# Substitutions in a nanobody against a UspA family protein

The target was a nucleotide-binding universal stress UspA family protein from *Actinokineospora auranticolor*.

Target sequence: MGVPGAKDGVAVVVVGIDGSQSAMNAFAWATGLARREQARLVLVFVEALTNPAYWTGVSVAGAQEAAAAYVDELRLDATRYLDPIGVPWDVVHLRGDPARGLESVAEEVAADCVVIGRSHHGGRVARSLIAEAARPVVVVP

Starting nanobody, numbered sequentially along the chain: QVQLVESGGGLVQAGGSLRLSCAASGSTFIPLREGWYRQAPGKQRELVAAINILGKLNYADSVKGRFTLSRDNAKNTVYLQMNSLKPEDTAVYYCNVKSSGNYWGQGTQVTVSS

Computed backbone of the complex, before any changes:
């Protein structure tokens, strides 16, 4: 008798997207993992509150519109690149601290791992996630 | 920034039904999770039903089969259909939305009489 509902390995992969080259490298790595594991890929963009527009109030609407447009482009890219290879996906858009946002999503979707680029938001996101790691973290150069 | 308006509570006899509604305004982001919690006098607030961004439903064991969570995306509204109500379901029911922040409604009283 097999164990019903047991999926060894990876069912859900969260990947952090911030527009950097290392985030694109992380996306490529996470896509390969998700394809091989037949896992769902959750792309997470956290709109950082360190953007001066949020602190000054000037042009906050413009910054928010730009972020929303970027997220729309992420969805188009995911459709174009992930659908043909059979990787189910979602795109999540949050505002706040990137490390806390990534962890919040990972917890909510029961991610088996979190994949992030090594990009230098001063390495702080990777260090923060590792320091509080509730699940495997993969850092991609 | 996200405002939640609950409705649909009230007094009902055991075995009866109620439908709770929660209308959200202020944010266009798809939430990470939305649903309902409840708090009876002297008890901690507990999850009743929630749906996450992947569409996964989570019901408390005590309400499975009796309560149904649903969403009307056009109205940005979440519903809780409560059937076969028991006196033990008596509580204040709170709408909850989790996104960049964690938002709560003011609560709506549900009272189930014997």
């Amino acid at each position: 008798m097999g164990v019903p509902g047991a999926k060894d390995g990876v069912a859900v992969v969260v990947v952090g997207i911030d527009g950097s080259q290392s985030a694109m490298n992380a996306f490529a790595w996470a896509t390969g993992l998700a394809r091989r594991e037949q896992a769902r890929l959750v792309l997470v963009f956290v709109e950082a509150l360190t953007n001066p527009a949020y602190w000054t109030g000037v042009s906050v609407a413009g910054a928010q519109e730009a972020a929303a447009a970027y997220v729309d482009e992420l969805r188009l890219d995911a459709t174009r690149y992930l659908d043909p290879i059979g990787v189910p996906w979602d795109v999540v858009h949050l505002r706040g601290d990137p490390a806390r946002g990534l962890e919040s999503v990972a917890e909510e979707v029961a991610a088996d791992c979190v994949v992030i680029g090594r990009s230098h938001h001063g390495g702080r996101v990777a260090r923060s996630l590792i320091a509080e790691a509730a699940r495997p973290v993969v850092v991609v150069p | 920034q996200v405002q939640l308006v609950e409705s649909g509570g009230g007094l009902v006899q055991a075995g009866g039904s109620l439908r709770l509604s929660c209308a959200a305004s202020g944010s266009t982001f798809i939430p990470l999770r939305e649903g309902w919690y409840r708090q009876a006098p002297g008890k901690q607030r507990e999850l009743v039903a929630a749906i996450n961004i992947l569409g996964k439903l989570n019901y408390a064991d005590s309400v499975k089969g009796r309560f149904t969570l649903s969403r009307d995306n056009a109205k940005n509204t979440v519903y809780l259909q409560m059937n076969s109500l028991k006196p033990e379901d008596t509580a204040v029911y709170y709408c909850n939305v989790k996104s960049s922040g964690n938002y709560w409604g003011q609560g709506t009283q549900v009272t189930v009489s014997s």

All structures and binding effects described here were computed rather than measured.

## Round 1: F29L/L57I/N58T

The binder's Phe29, in CDR1, rested on target strand residues His93, Leu94 and Arg95, while Leu57 and Asn58 in CDR2 had no lasting contact. The predicted verdict on F29L/L57I/N58T was neutral, and the starting design remained the current lead.

Leu29 covered the same three residues, suggesting that an aromatic ring was dispensable there. The binder's Asn52 lost its hydrogen bond to the backbone of target Glu108, with no evident net cost.

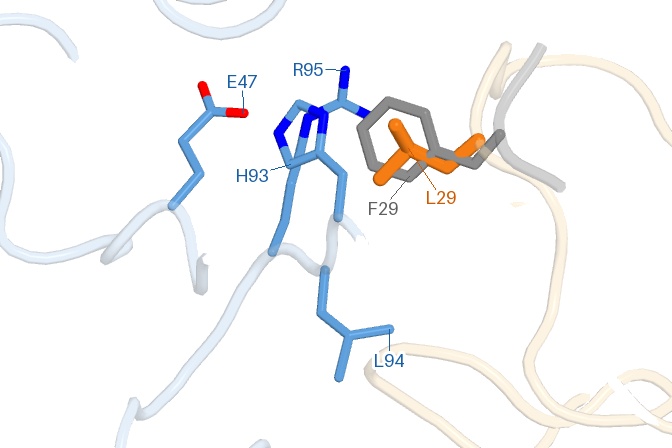
F29L is shown with Glu47, His93, Leu94 and Arg95 of the target, with the old side chain gray, the new one orange and target residues blue. These views use one predicted model apiece and draw its polar contacts as dashes; the text counts only contacts that most of the models share.

## Round 2: F29I/K98V

Phe29, lying along the target strand, was changed together with CDR3's Lys98, which grazed target Ser104 and Glu108. In the modeled complex, F29I/K98V was a strongly affinity-reducing change.

No reliable binding geometry emerged. Since leucine had been tolerated at position 29, isoleucine's branching near the backbone may have fitted poorly, but losing a positive charge near Glu108 was also a plausible cause.

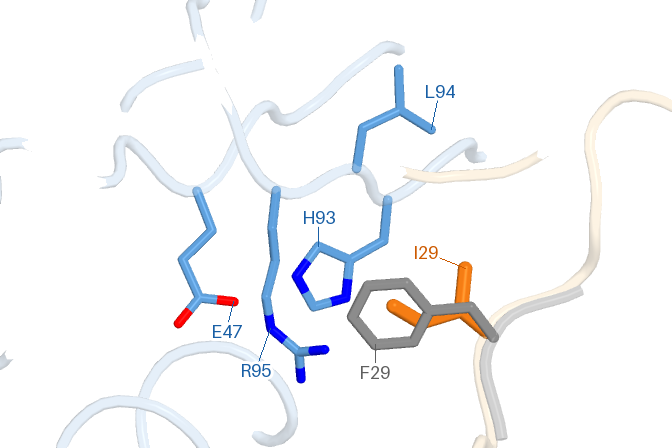
F29I is shown with target Glu47, His93, Leu94 and Arg95.

## Round 3: L32I/N52D

CDR1's Leu32 sat against target Leu94 and Val105, while CDR2's Asn52 touched target Glu108 and hydrogen-bonded to its backbone. Under L32I/N52D, the interface was predicted to become much weaker.

The binder could not be placed with confidence. Aspartate lacks asparagine's hydrogen-bond donor and would bring a negative charge beside Glu108, making it a reasonable suspect.

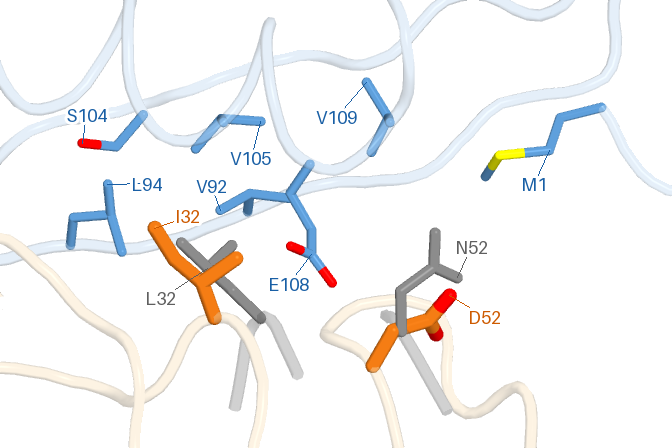
L32I/N52D is shown with target residues including Leu94, Val105, Glu108 and Val109.

## Round 4: L32M/S99D

The binder's Leu32 bridged target Leu94 and Val105, and Ser99 in CDR3 just brushed Leu94. L32M/S99D registered as a large predicted regression from the current lead.

Its position on the target was uncertain. A carboxylate beside hydrophobic Leu94 may have been costly, as may the flexibility of methionine.

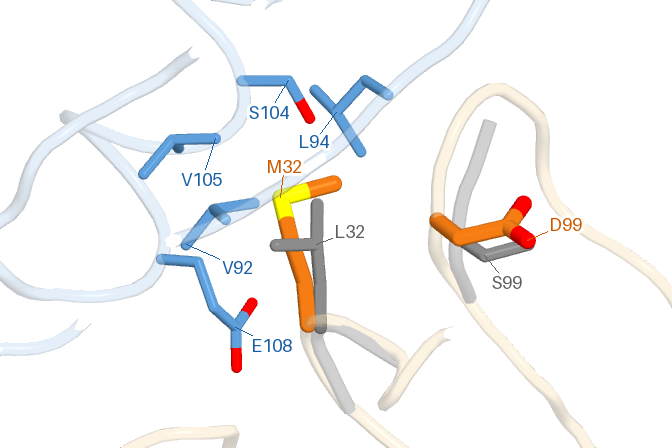
L32M/S99D is shown with target Val92, Leu94, Ser104, Val105 and Glu108.

## Round 5: L32I/I53M

Both binder residues made hydrophobic contacts, Leu32 with target Leu94 and Val105, and CDR2's Ile53 with target Val92. When modeled, L32I/I53M appeared to impair binding.

No dependable complex was available to explain this. Reshaping two neighboring contacts at once may have spoiled their fit.

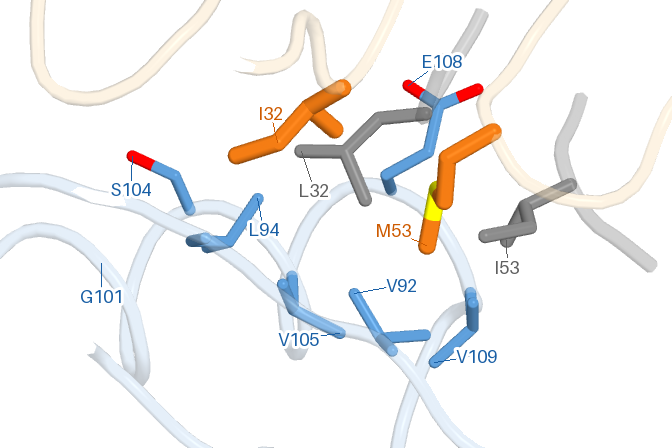
L32I/I53M is shown with target residues including Val92, Leu94, Val105 and Val109.

## Round 6: F29R/R33Y/I53V

The binder's Phe29 lay over target His93 to Arg95, its Arg33 formed a salt bridge with target Glu108, and its Ile53 met target Val92. The computed verdict on F29R/R33Y/I53V was a large loss.

The variant found no convincing placement. Tyrosine could not preserve the salt bridge, Arg29 might have repelled Arg95, and valine offered less hydrophobic surface. Any of these could have contributed.

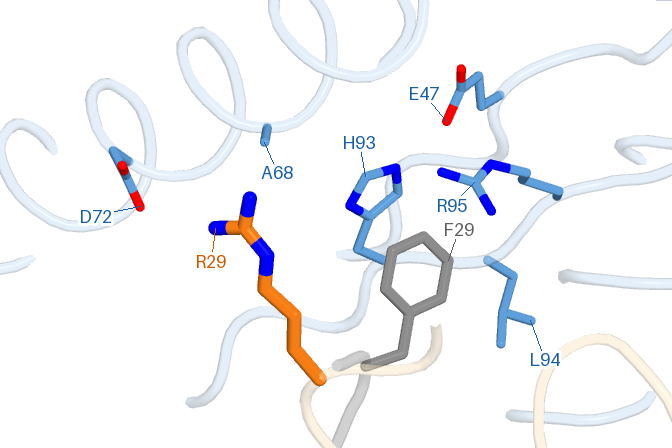
F29R is overlaid on the earlier design's pose, with target residues including His93, Leu94 and Arg95.

## Round 7: F29E/L32I/S99A

Three binder residues around target Leu94 were replaced: Phe29, which also touched target His93 and Arg95; Leu32, which also touched target Val105; and Ser99, which made only glancing contact. In the modeled complex, F29E/L32I/S99A was an affinity-enhancing change, and it became the current lead.

Glu29 lay against Leu94 and Arg95 and hydrogen-bonded to the Arg95 backbone. Ile32 engaged Ser104, Val105 and Glu108 on the target helix, while Ala99 still skimmed Leu94. The binder's Thr28 and Ile30 gained backbone hydrogen bonds with His93, and Ile30 also met target Val91.

The gain probably came from CDR1 pairing more closely with the target strand, though no single substitution could be credited. L32I had appeared in two losing variants, so its partners evidently mattered.

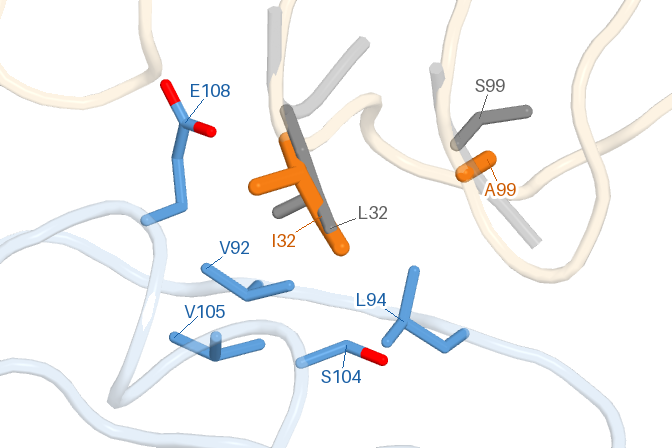
L32I/S99A is shown with target Val92, Leu94, Ser104, Val105 and Glu108.

## Round 8: T28N/N52Y

The binder's Thr28 touched target Ala68 and made a backbone hydrogen bond to target His93, while its Asn52 leaned on target Glu108. Under T28N/N52Y, the interface was expected to weaken greatly.

No trustworthy arrangement resulted. Tyrosine may have been too bulky beside the helix, or Asn28 may have disturbed the strand pairing.

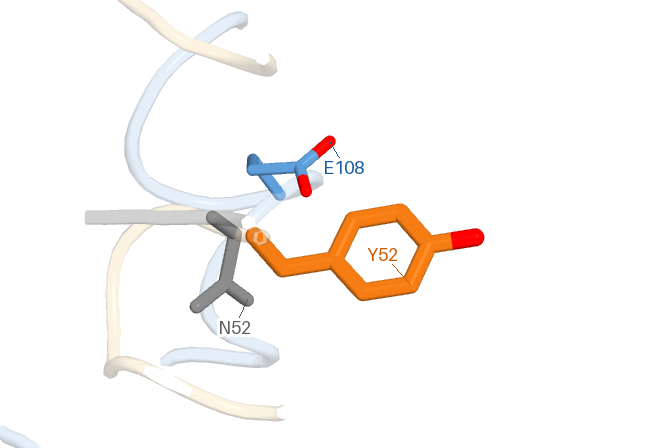
N52Y is overlaid on the earlier design's pose beside target Glu108.

## Round 9: T28A/I53Y

The binder's Thr28, in contact with target Ala68 and His93, was replaced along with its Ile53, which rested on target Val92. T28A/I53Y was computed to fall far behind the current lead.

The binding geometry was unresolved. A large ring at position 53 could have crowded the interface, and alanine, though able to make backbone bonds, favors extended conformations less than threonine does.

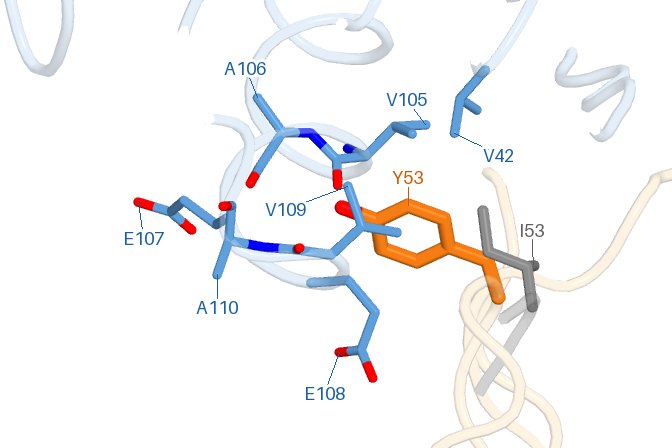
I53Y is overlaid on the earlier design's pose, with target residues including Val42, Val105 and Val109.

## Round 10: E29G/I32T/L54W

The binder's Glu29 engaged target Leu94 and Arg95, its Ile32 sat on the target helix, and CDR2's Leu54 touched target Arg40 and Val109. In the model, E29G/I32T/L54W appeared to impair binding severely.

Contacts could not be assigned reliably. Removing the side chain at 29, adding polarity near target Val105 and enlarging position 54 were all possible causes.

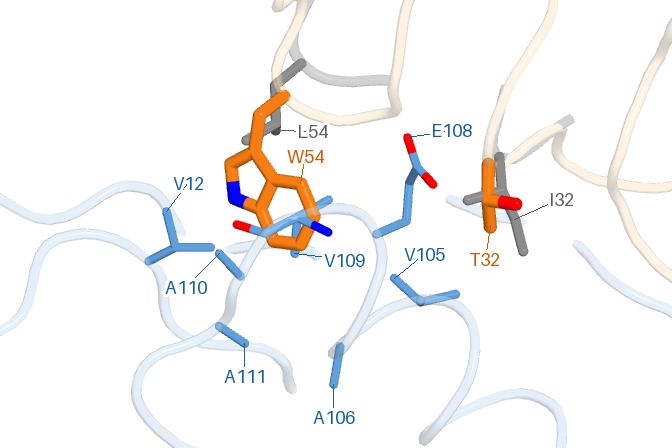
I32T/L54W is overlaid on the earlier design's pose, with target residues including Val12, Val105 and Val109.

## Round 11: L54E/S100R

The binder's Leu54 lay against target Arg40 and Val109, while CDR3's Ser100 touched target Arg95 and hydrogen-bonded to its backbone. The predicted verdict on L54E/S100R was a heavy loss.

No clear binding mode appeared. Glu54 might have paired with Arg40, but would also have put a charge against Val109. Arg100 would have brought bulk and like charge toward Arg95.

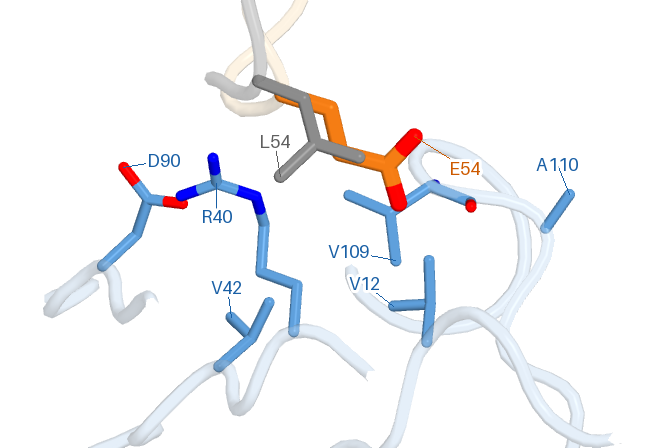
L54E is overlaid on the earlier design's pose, with target residues including Arg40, Asp90 and Val109.

## Round 12: I32Y/R33Y/S100N

The binder's Ile32 contacted target Ser104, Val105 and Glu108, its Arg33 paired with that glutamate, and its Ser100 bonded to the target's Arg95 backbone. For the complex, I32Y/R33Y/S100N was predicted to reduce affinity sharply.

Tyr32 reached target Val92 and Leu94 and hydrogen-bonded to Ser104, and Asn100 made a backbone bond with Arg95. Tyr33 still touched Glu108, but without a salt bridge. The binder's Thr28 lost its bond to target His93, and its Glu29 switched hydrogen-bond partners from Arg95 to His93. The added contacts apparently could not offset the lost charge pair and altered strand pairing.

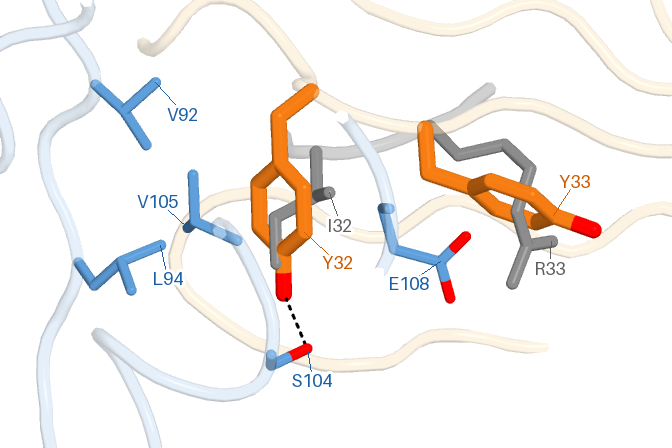
I32Y/R33Y is shown with target Val92, Leu94, Ser104, Val105 and Glu108.

## Round 13: I30T/K98R

CDR1's Ile30 touched target Val91 and His93 and paired backbone to backbone with the latter. The binder's Lys98 had no persistent contact. I30T/K98R registered as a predicted improvement and became the current lead.

Thr30 kept the backbone pairing, added another hydrogen bond to the His93 backbone and settled against target Val92. Arg98 hydrogen-bonded to target Ser104. Threonine retains isoleucine's branching while adding a hydroxyl, and arginine reaches farther than lysine, so either or both may have helped.

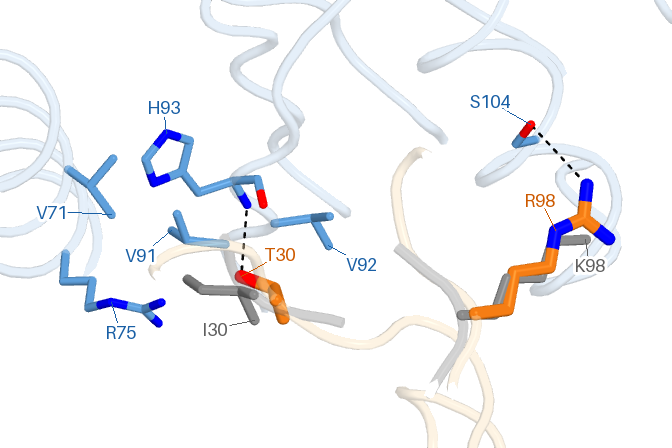
I30T/K98R is shown with target residues including Val91, Val92, His93 and Ser104.

## Round 14: E29Q/I32V/L54F

The binder's Glu29 held target Leu94 and Arg95, its Ile32 met the helix, and its Leu54 rested on target Arg40 and Val109. As modeled, E29Q/I32V/L54F appeared to weaken binding greatly.

The binder shifted. Gln29 only skimmed the target, Val32 added target Leu94, and Phe54 traded Arg40 for target Asp90 and Val92. The binder's Thr30 moved its hydrogen bonds from target His93 to Arg95. This two-residue slip in pairing probably contributed to the loss, although its trigger was not isolated.

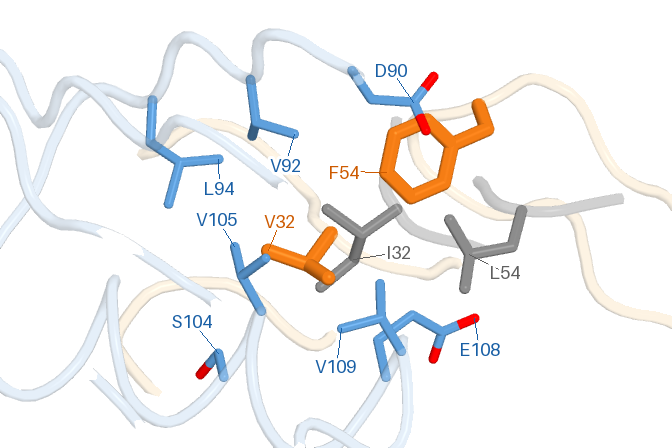
I32V/L54F is shown with target residues including Asp90, Val92, Leu94 and Val109.

## Round 15: N58D/G101E

Neither Asn58 in CDR2 nor Gly101 in CDR3 made sustained contact with the target. The computed verdict on N58D/G101E was a gain, and both substitutions were kept.

Asp58 and Glu101 had no stable target partners either, so the contacts did not explain the result.

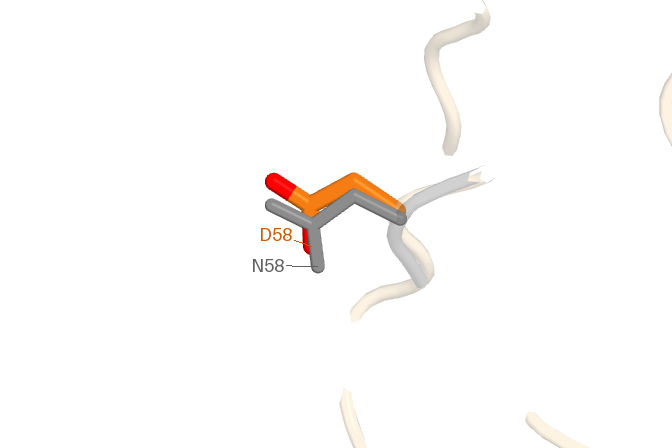
N58D is shown with no target residue close enough to be drawn.

## The final design and the target's preferences

The best design came from round 15 and carried F29E/I30T/L32I/N58D/K98R/S99A/G101E. It had a confidently modeled interface and was predicted to bind far better than the starting nanobody.

Final sequence: QVQLVESGGGLVQAGGSLRLSCAASGSTETPIREGWYRQAPGKQRELVAAINILGKLDYADSVKGRFTLSRDNAKNTVYLQMNSLKPEDTAVYYCNVRASENYWGQGTQVTVSS

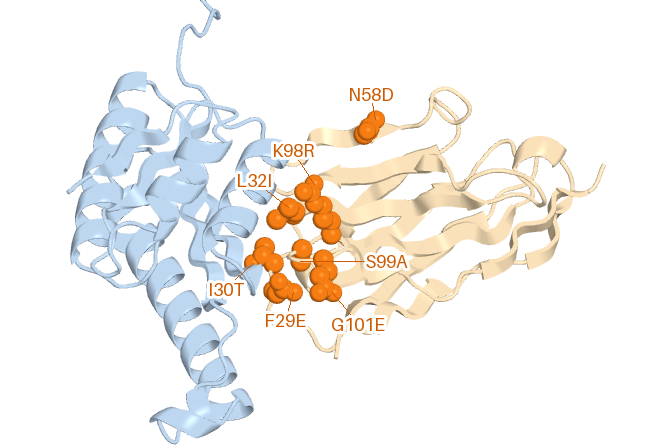
The final complex is shown with the target pale blue, the binder pale orange and side chains that differ from the start as orange spheres.

Along the target strand, the predictions favored hydrogen bonds involving the backbone: binder Thr28 and Thr30 with target His93, and binder Glu29 and Ser100 with target Arg95. The preferred combination had small polar side chains at 28, 30 and 100, glutamate at 29 and alanine at 99.

On the helix, they favored positive charges and hydrogen-bond donors around target Glu108, which ended with salt bridges to binder Arg33 and Arg98 and a backbone bond to binder Asn52. Medium-sized aliphatic side chains supplied the packing, with binder Ile32 on target Val105 and binder Ile53 and Leu54 on target Val109.

The predictions disfavored variants with aromatic rings at binder positions 32, 33 or 52 to 54, acids at 52, 54 or 99, arginine at 29 or 100, or a shifted strand pairing. Because substitutions always came in groups, these preferences applied to combinations more firmly than to any single residue.